# Reading a Predicted Interface: A Minibinder against a LytTR Family Regulator

The target is a LytTR family transcriptional regulator from Spirosoma rhododendri; the sequence may be one domain of it.

Target sequence: MNSPSVSDKTSPPSSSNPVENRVKLAGTPAFDPASVIYLEGSGNYTIIHFTDGRRELVAMTLVVVAKQLPALLRVHKSYAIAVTGIGHLRWVGKVNSKRALVITMRNQAQIAVSRRRGAQMAPVLSQRTGIIIGQPLAKM

Starting binder sequence: NIFNRLRDIAIRQLKRKYRRIEKELRRMFKELGIKDKKLIKEILREVRIKMVKEFNEKIDKILKIMKEQ

In silico complex, binder last:
Amino acid sequence: MNSPSVSDKTSPPSSSNPVENRVKLAGTPAFDPASVIYLEGSGNYTIIHFTDGRRELVAMTLVVVAKQLPALLRVHKSYAIAVTGIGHLRWVGKVNSKRALVITMRNQAQIAVSRRRGAQMAPVLSQRTGIIIGQPLAKM
Amino acid sequence: NIFNRLRDIAIRQLKRKYRRIEKELRRMFKELGIKDKKLIKEILREVRIKMVKEFNEKIDKILKIMKEQ
């Protein structure tokens, strides 16, 4: 049995509350876009991953969902992420090959940046997160 | 983790179930002579949205049970 939780219908109106900026997708309750840690595309469906660990499946493509969440950064054909949800950044792969930039989200999900964009994206992500990462390649 | 793997399996099963329903509905539309492509797409979209909503509600209930463990 869940702890009883009394609904308080006398809550004051919240004119400065981000509720006015909530996103509504087909078949889902409205949600705060800041509560999203990342999106995972799967064909005609998208999985919304929330900061509290909840997940919601929606019957929309990643392209369509990401347009309604423009603060998220598209890092892969199947992933868009919240920069505030990044826990760690590292290069993966051998020194003499093109390394992949791998993002570990705070919920432990590991997301590879597309190899095409990794070198360009690494400084942007490092600057926005304050996470210092090593060089992608030895000097050639 | 094991829950995420089970959820991925359940999502694949949901997608397969929808494809079977879609095929069956398209056959019924053909039998009934319904050829309006916009109407067909909207009906199929609403079925898929409803199935996903019910799926999410079931997952939420399972998660509540697991958190109480």

Nothing here is measured in a laboratory: the structures and the outcomes alike are computed by a predictive model.

## Step 1: R45->I / R48->Q

The starting design is the first reference. What happens when two arginines on the binder's helix 2 are replaced together, R45->I / R48->Q?

Prediction: the effect is strongly negative, and the reference stays as it is. In the reference, binder R45 only grazes target A26. Binder R48 does more: its side chain hydrogen-bonds to the backbone of target N44 and A59 and lies against Y45 and A59. With both substitutions, the model finds no placement it trusts, so no new contacts can be read. One possible reason is the loss of positive charge at both positions, but the pair cannot be separated here.

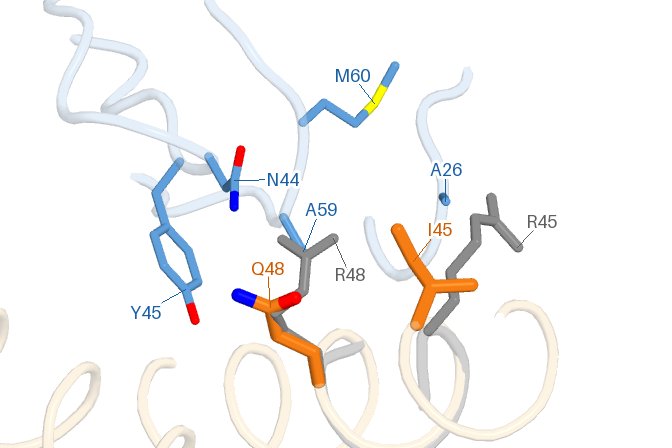
Close-up of R48->Q and R45->I laid onto the earlier design's pose, with the old side chains gray, the new ones orange, and target residues A26, N44, Y45, A59 and M60 blue. Here and below, any dashes link polar atoms that lie close in one sampled model; the discussion ignores those that don't recur across predictions.

## Step 2: L14->F / F55->Y / N56->E

Helix 1 gains a larger ring while helix 2 changes at two neighboring positions: L14->F / F55->Y / N56->E. Does the binder gain or lose?

Prediction: this is a much poorer predicted binder, and it is not carried forward. In the reference, L14 lightly touches target L57, and F55 packs against the same leucine. N56 hydrogen-bonds to the side chain of target E56 and the backbone of L57. The triple variant has no reliable modelled pose. Placing a negative glutamate near target E56 may contribute through charge repulsion, though three substitutions share the result.

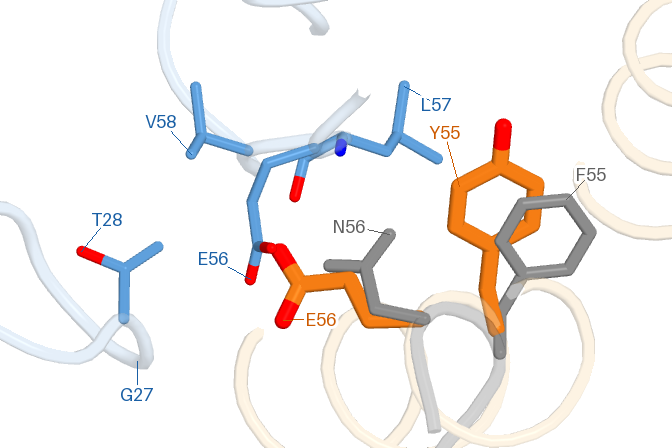
Close-up of N56->E and F55->Y laid onto the earlier design's pose, with target residues G27, T28, E56, L57 and V58.

## Step 3: F55->Y

Now one helix 2 substitution stands alone: F55->Y, which adds a hydroxyl group to the ring. Is that small addition tolerated?

Prediction: the substitution is expected to reduce affinity, by a plain margin, so the reference is kept. Both side chains pack on target L57, and the listed contact does not change. The likely difference is polarity: tyrosine brings a hydroxyl group to a place where phenylalanine offers leucine a purely nonpolar ring. Keeping a contact is therefore not the same as keeping its quality.

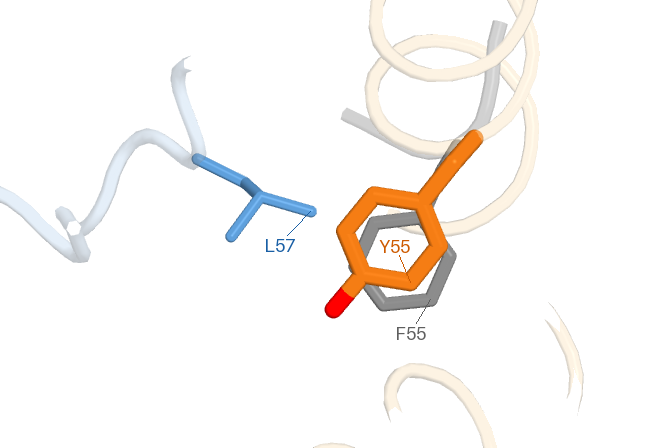
Close-up of F55->Y beside target residue L57.

## Step 4: N4->D / R45->G

A neutral side chain on helix 1 becomes acidic, and a long basic one on helix 2 disappears: N4->D / R45->G. How does the pair fare?

Prediction: the pair is predicted to stabilize the complex, and this design becomes the new reference. Binder N4 had packed on target R55 and hydrogen-bonded to it; D4 forms a salt bridge with that arginine. R45 had only a slight contact with target A26, and G45 has no steady one. Opposite charges at D4 and R55 offer a plausible reason, but R45->G is never tested alone, so the credit remains shared.

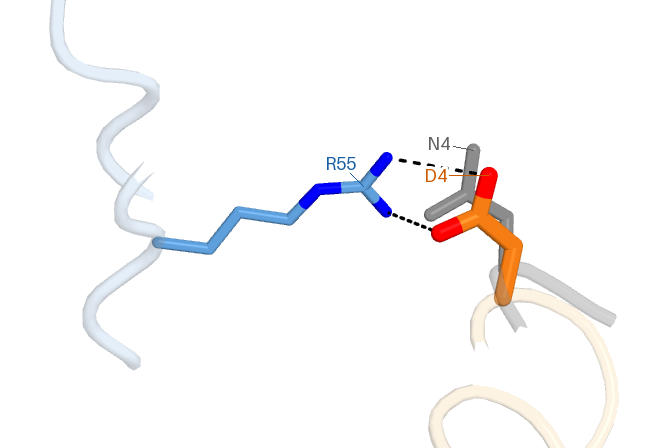
Close-up of N4->D beside target residue R55.

## Step 5: R7->Q

Helix 1 loses a positive charge through R7->Q. Does the complex benefit or suffer?

Prediction: the variant is more likely to bind, by the model, and it becomes the reference. Binder R7 had packed on target R55 despite their like charges. Q7 still packs there without a charge of its own, and neighboring binder D8 now forms a salt bridge with R55. Relief of repulsion between the two arginines is the simplest inference. One neutral substitution changes what a neighbor does as well as its own contact.

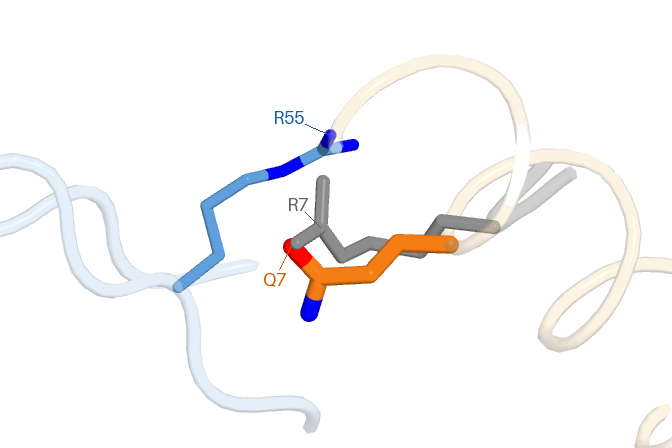
Close-up of R7->Q beside target residue R55.

## Step 6: R48->K

On helix 2, one basic side chain replaces another: R48->K. Does it matter which one is present?

Prediction: the effect is neutral, and the reference does not change. R48 makes side-chain hydrogen bonds to the backbone of target N44 and A59, while K48 shows neither. Both pack on Y45 and A59. The retained positive charge and long side chain may be enough here, which suggests that arginine's two extra hydrogen bonds are not essential in this setting.

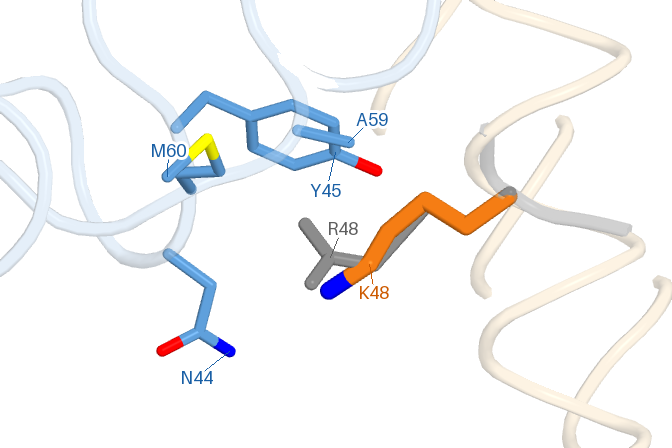
Close-up of R48->K with target residues N44, Y45, A59 and M60.

## Step 7: R48->K / I49->V

The same lysine is tried with a slightly smaller neighbor on helix 2: R48->K / I49->V. Does trimming the hydrophobic side chain change the picture?

Prediction: affinity is expected to stay about level, so the reference remains in place. K48 again packs on target Y45 and A59 without R48's hydrogen bonds. V49 keeps the contact that I49 makes with target A26. Elsewhere, binder K15 gains a hydrogen bond to the backbone of S42, with no overall gain. Valine is still nonpolar and only a little smaller, a likely reason it is tolerated.

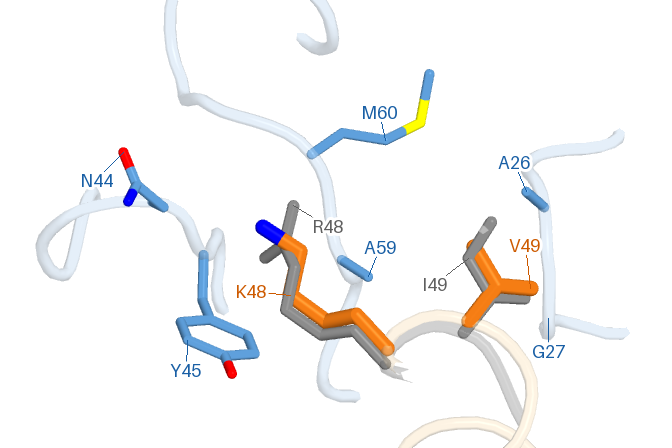
Close-up of R48->K and I49->V with target residues A26, G27, N44, Y45, A59 and M60.

## Step 8: L63->R

Near the end of helix 2, a nonpolar side chain becomes long and charged: L63->R. Does the extra reach help?

Prediction: by the model, this variant is neither a better nor a poorer binder, and it is not adopted. L63 has no steady target contact. R63 packs on target R54, and its side chain hydrogen-bonds to the backbone of R55. Bringing one positive side chain up to another may offset what the new contacts offer. More contacts do not guarantee a better prediction.

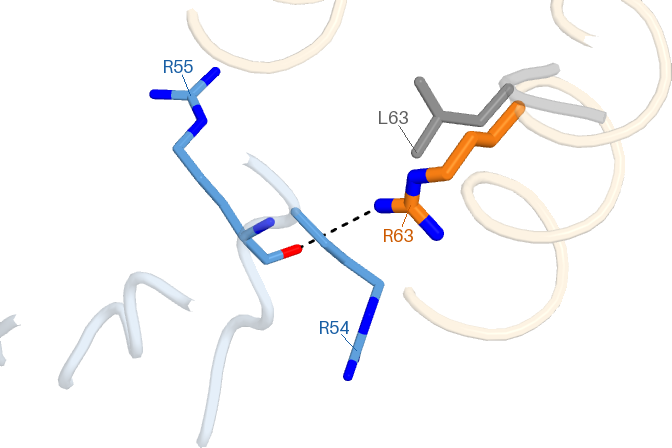
Close-up of L63->R with target residues R54 and R55.

## Step 9: K15->L

At the middle of the helix 1 contact surface, a charged side chain becomes nonpolar: K15->L. Can greasy packing take its place?

Prediction: the substitution is predicted to destabilize the complex severely, and the reference is retained. K15 hydrogen-bonds to target S42 and packs on Y45. L15 packs on Y45 and L57 but cannot make the polar contact with S42, which is the likeliest cost. Binder Y18 and E22 gain contacts with Y45, and R48 gains packing on N44. R48 also loses its backbone hydrogen bonds, yet step 6 loses those without harm.

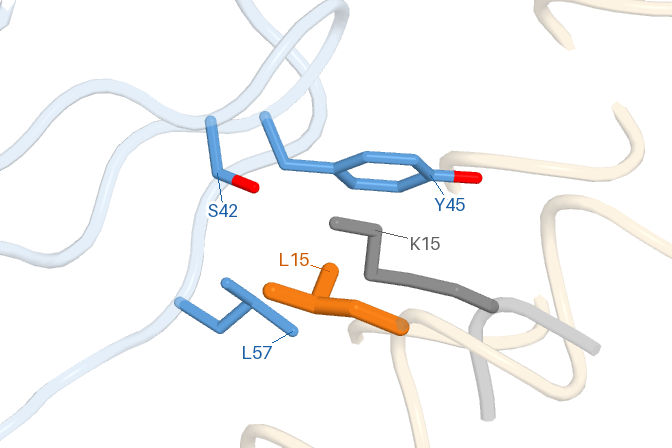
Close-up of K15->L with target residues S42, Y45 and L57.

## Step 10: Q13->N / V52->P / K53->Y

One substitution on helix 1 joins two on helix 2: Q13->N / V52->P / K53->Y. What does the combination do?

Prediction: the effect is negative and large, so nothing is carried forward. Q13 has no steady contact with the target. V52 packs across target Y45, L57, V58 and A59, and K53 packs on G27. The model gives no dependable pose for the triple variant. Proline fits poorly within a helix, so V52->P is a reasonable suspect, but no variant isolates it.

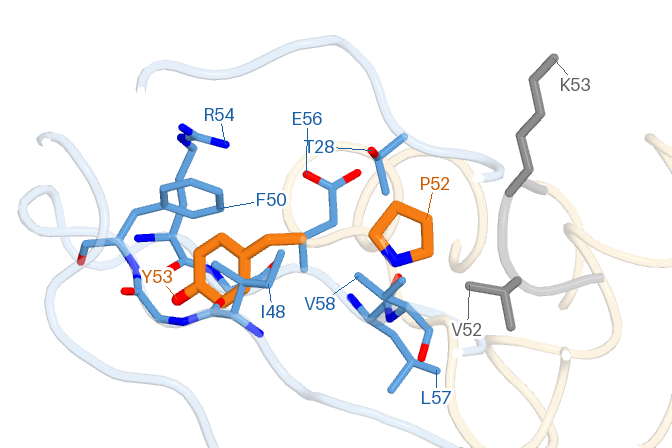
Close-up of V52->P and K53->Y laid onto the earlier design's pose, with target residues T28, I48, H49, F50, R54, R55, E56, L57 and V58.

## Step 11: Y18->N / R48->K

The familiar lysine on helix 2 returns with a new partner on helix 1: Y18->N / R48->K. Where does the prediction go?

Prediction: the pair makes a poorer predicted binder, and the reference stands. Y18 brushes target Y45, whereas N18 hydrogen-bonds to it. K48 keeps its packing on Y45 and A59, as before. Since R48->K alone is neutral, the loss points toward Y18->N, at least in this pairing. The listed contacts do not explain it, because position 18 appears to gain one.

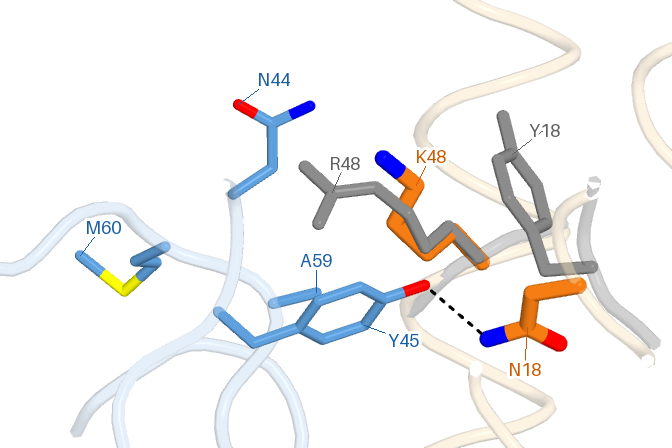
Close-up of R48->K and Y18->N with target residues N44, Y45, A59 and M60.

## Step 12: N56->Y

A compact polar side chain on helix 2 gives way to a large aromatic one: N56->Y. Is there a benefit from the added ring?

Prediction: the variant is far less likely to bind, by the model, and is set aside. N56 packs on target E56, and its side chain hydrogen-bonds to the backbone of L57. With Y56, no modelled pose is secure enough to interpret. Tyrosine's much greater size is a plausible problem. Because this substitution is tested alone, the predicted loss belongs to position 56.

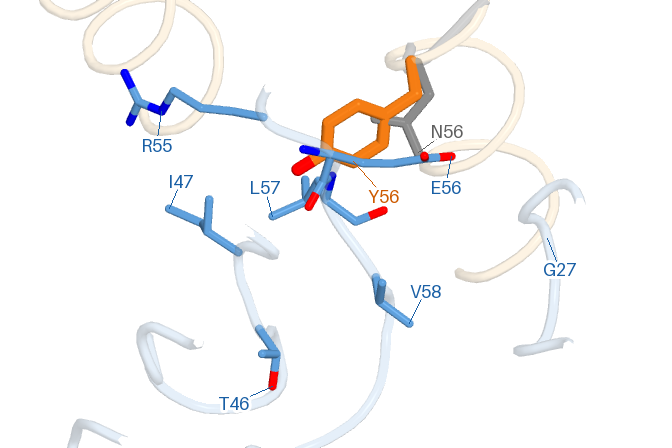
Close-up of N56->Y laid onto the earlier design's pose, with target residues G27, T46, I47, R55, E56, L57 and V58.

## Step 13: I11->E / N56->D

Two binder positions, one on each helix, become acidic: I11->E / N56->D. Does added negative charge suit them?

Prediction: affinity is expected to fall sharply, and the reference is unchanged. I11 packs on target I47 and L57, while N56 packs on E56 and hydrogen-bonds to the backbone of L57. The double variant yields no credible placement. A charged glutamate is a poor match for the two nonpolar target residues that I11 meets, but the share owed to N56->D is unknown.

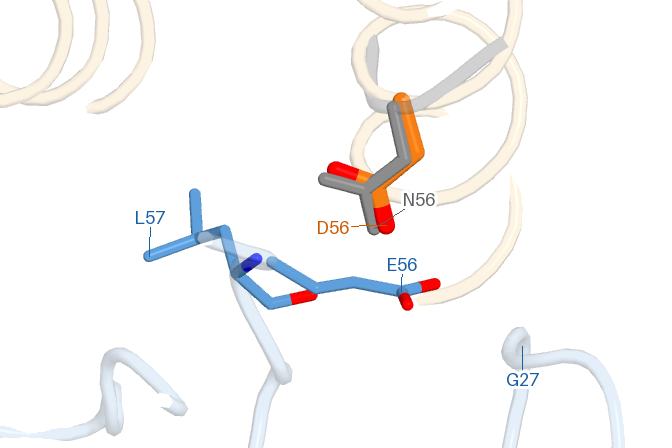
Close-up of N56->D laid onto the earlier design's pose, with target residues G27, E56 and L57.

## Step 14: R48->L / I49->W

Neighboring helix 2 positions become more hydrophobic and bulkier, respectively: R48->L / I49->W. Does the surface accept them?

Prediction: the pair is predicted to weaken the complex greatly, so the reference holds. R48 reaches target N44, Y45 and A59, and I49 packs on A26. No trustworthy pose emerges for the variant. Steps 6 and 7 show that lysine at 48 and valine at 49 are tolerated. Tryptophan's much larger size may be the difficulty, although loss of charge at 48 could also matter.

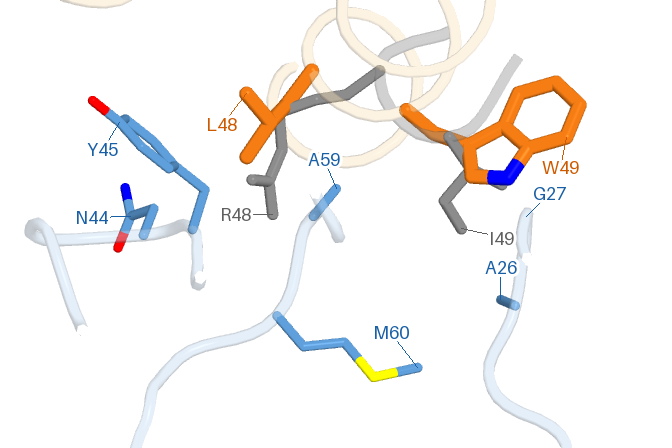
Close-up of R48->L and I49->W with target residues A26, G27, N44, Y45, A59 and M60.

## Step 15: Q7->P / I11->V / L14->V

Three helix 1 positions change together: Q7->P / I11->V / L14->V. Can smaller nonpolar side chains keep the interface together?

Prediction: the outcome is a much poorer predicted binder, and the reference survives. P7 packs on target I47 and R55, where Q7 meets only R55. V11 keeps I47 but loses L57, while V14 packs on Y45 and L57. Binder D8 loses its salt bridge with R55 and approaches target E40, which has the same charge. That electrostatic change may help explain the loss, but the three substitutions remain entangled.

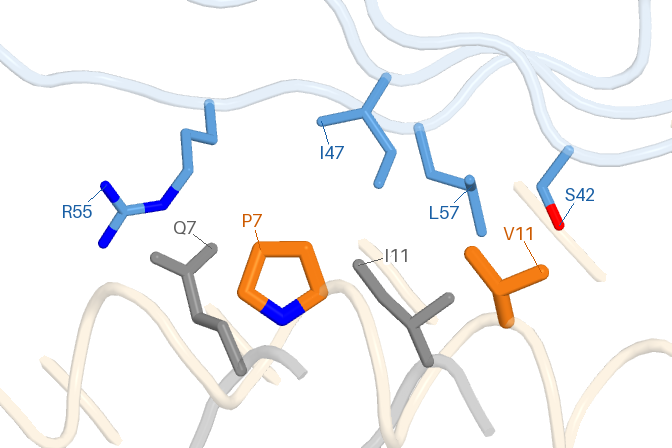
Close-up of I11->V and Q7->P with target residues S42, I47, R55 and L57.

## Step 16: D8->T / K53->Y

Helix 1 loses an acid while helix 2 exchanges a basic side chain for an aromatic one: D8->T / K53->Y. What follows?

Prediction: the effect is strongly negative, and neither substitution is kept. D8 forms a salt bridge with target R55; T8 has only a hydrogen bond to it. K53 packs on target G27, but Y53 barely reaches it. Losing the attraction between opposite charges at D8 and R55 is a likely contributor. Since K53->Y is also present, the size of that contribution is uncertain.

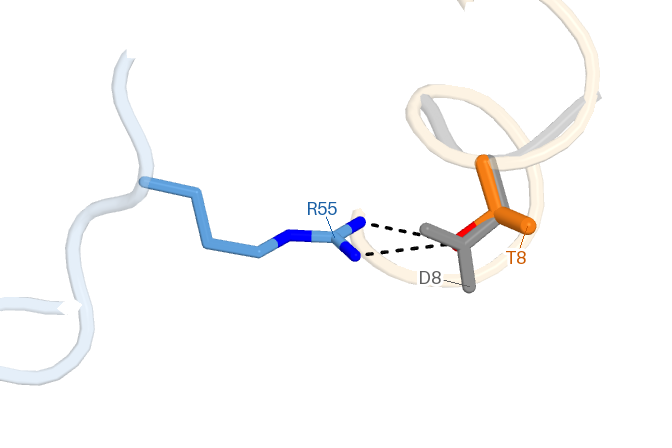
Close-up of D8->T beside target residue R55, with the old binder laid onto the new pose.

## Step 17: G45->Q / R48->K / L63->R

Three helix 2 substitutions are combined: G45->Q / R48->K / L63->R. Do they add up to anything?

Prediction: the trio is expected to enhance affinity, and it becomes the new reference. Q45's side chain hydrogen-bonds to the backbone of target A59, where G45 has no steady contact. K48 packs on Y45 and A59; R63 packs on R54 despite their like charges. K15 gains a hydrogen bond to the backbone of S42, while D4 loses its salt bridge with R55 and I11 loses I47. R48->K and L63->R are each neutral alone, so Q45's new polar contact is a plausible source of the gain, though it is not isolated.

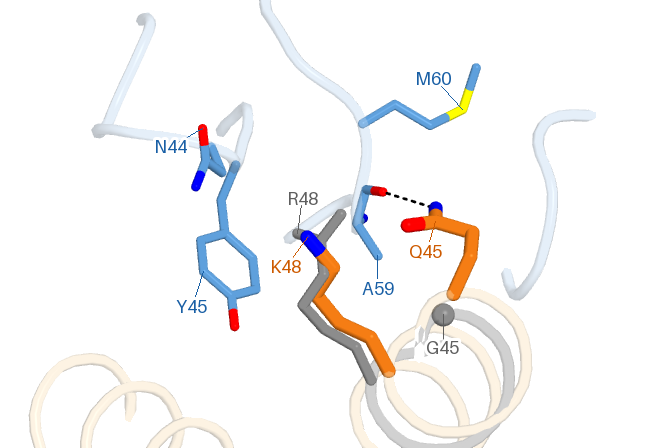
Close-up of R48->K and G45->Q with target residues N44, Y45, A59 and M60.

## Step 18: L14->N / I49->H / V52->F

Three nonpolar positions change at once: L14->N / I49->H / V52->F. Does the updated reference absorb them?

Prediction: the trio is predicted to destabilize the complex by a large margin, and the reference is retained. L14 lightly touches target L57, I49 packs on A26, and V52 packs on Y45, L57, V58 and A59. The model no longer offers a convincing pose. Polar side chains at 14 and 49 may suit these nonpolar contacts poorly, but the larger ring at 52 is also present, so no single cause is established.

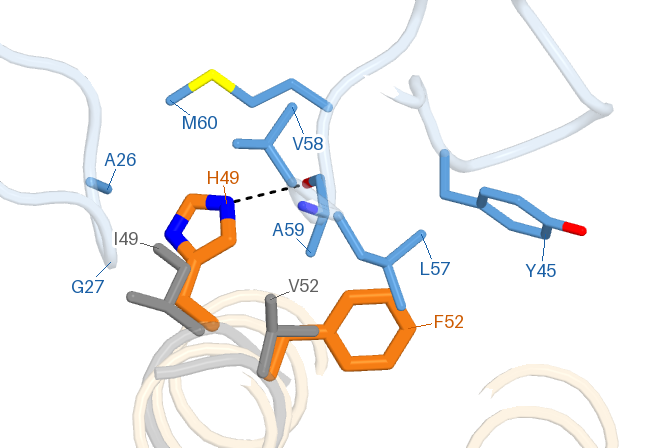
Close-up of V52->F and I49->H with target residues A26, G27, Y45, L57, V58, A59 and M60.

## The best predicted design

The best design overall is the one from step 17, a far better predicted binder than the starting design. It carries D4, Q7, Q45, K48 and R63.

Final binder sequence: NIFDRLQDIAIRQLKRKYRRIEKELRRMFKELGIKDKKLIKEILQEVKIKMVKEFNEKIDKIRKIMKEQ

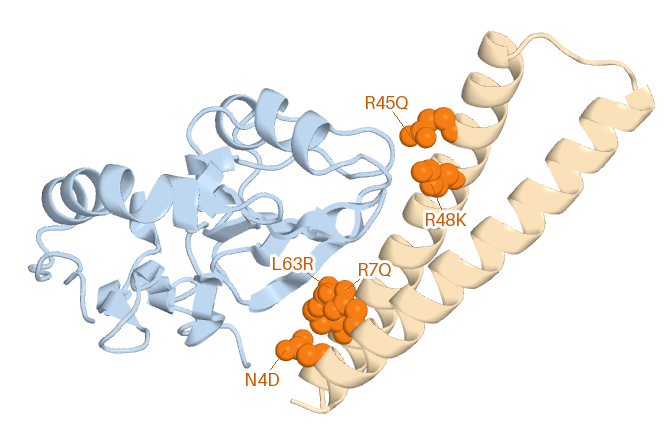
The whole final complex, with the target pale blue, the binder pale orange, and the side chains that differ from the start shown as orange spheres.

## What this target wants from a binder

Around target R55, the predictions favor acidic and neutral polar side chains on helix 1. Q7 is supported by a single substitution; D4 and D8 are supported less directly, because their tests include other changes. D4's salt bridge is also absent from the best design, so it is not indispensable.

At position 15, keep lysine, which pairs a polar contact at target S42 with packing on Y45; leucine alone brings a large predicted loss. Position 18 appears to prefer tyrosine over asparagine, for reasons the contacts leave open.

The nonpolar patch around target I47 and L57 favors I11 and F55. Tyrosine at 55 is worse by itself, while the evidence at 11 comes only from combinations. Nonpolar side chains also look sensible at 14, 49 and 52. Valine is tolerated at 49, but the losing changes at these positions always come in groups.

On helix 2, N56 deserves protection: tyrosine alone is severely unfavorable, and both acidic replacements occur in losing combinations. Position 48 accepts arginine or lysine, so a long, positive side chain is a safe choice near Y45 and A59. Glutamine at 45 is promising beside A59, and arginine at 63 is acceptable rather than clearly helpful. K53 is best left alone, since tyrosine there appears only in losing groups.

Overall, the predictions favor matching charge at R55, preserving K15 and N56, and keeping the central contacts nonpolar. They advise against added positive charge near R55, bulky replacements at 56, and the assumption that a new contact always means a better binder.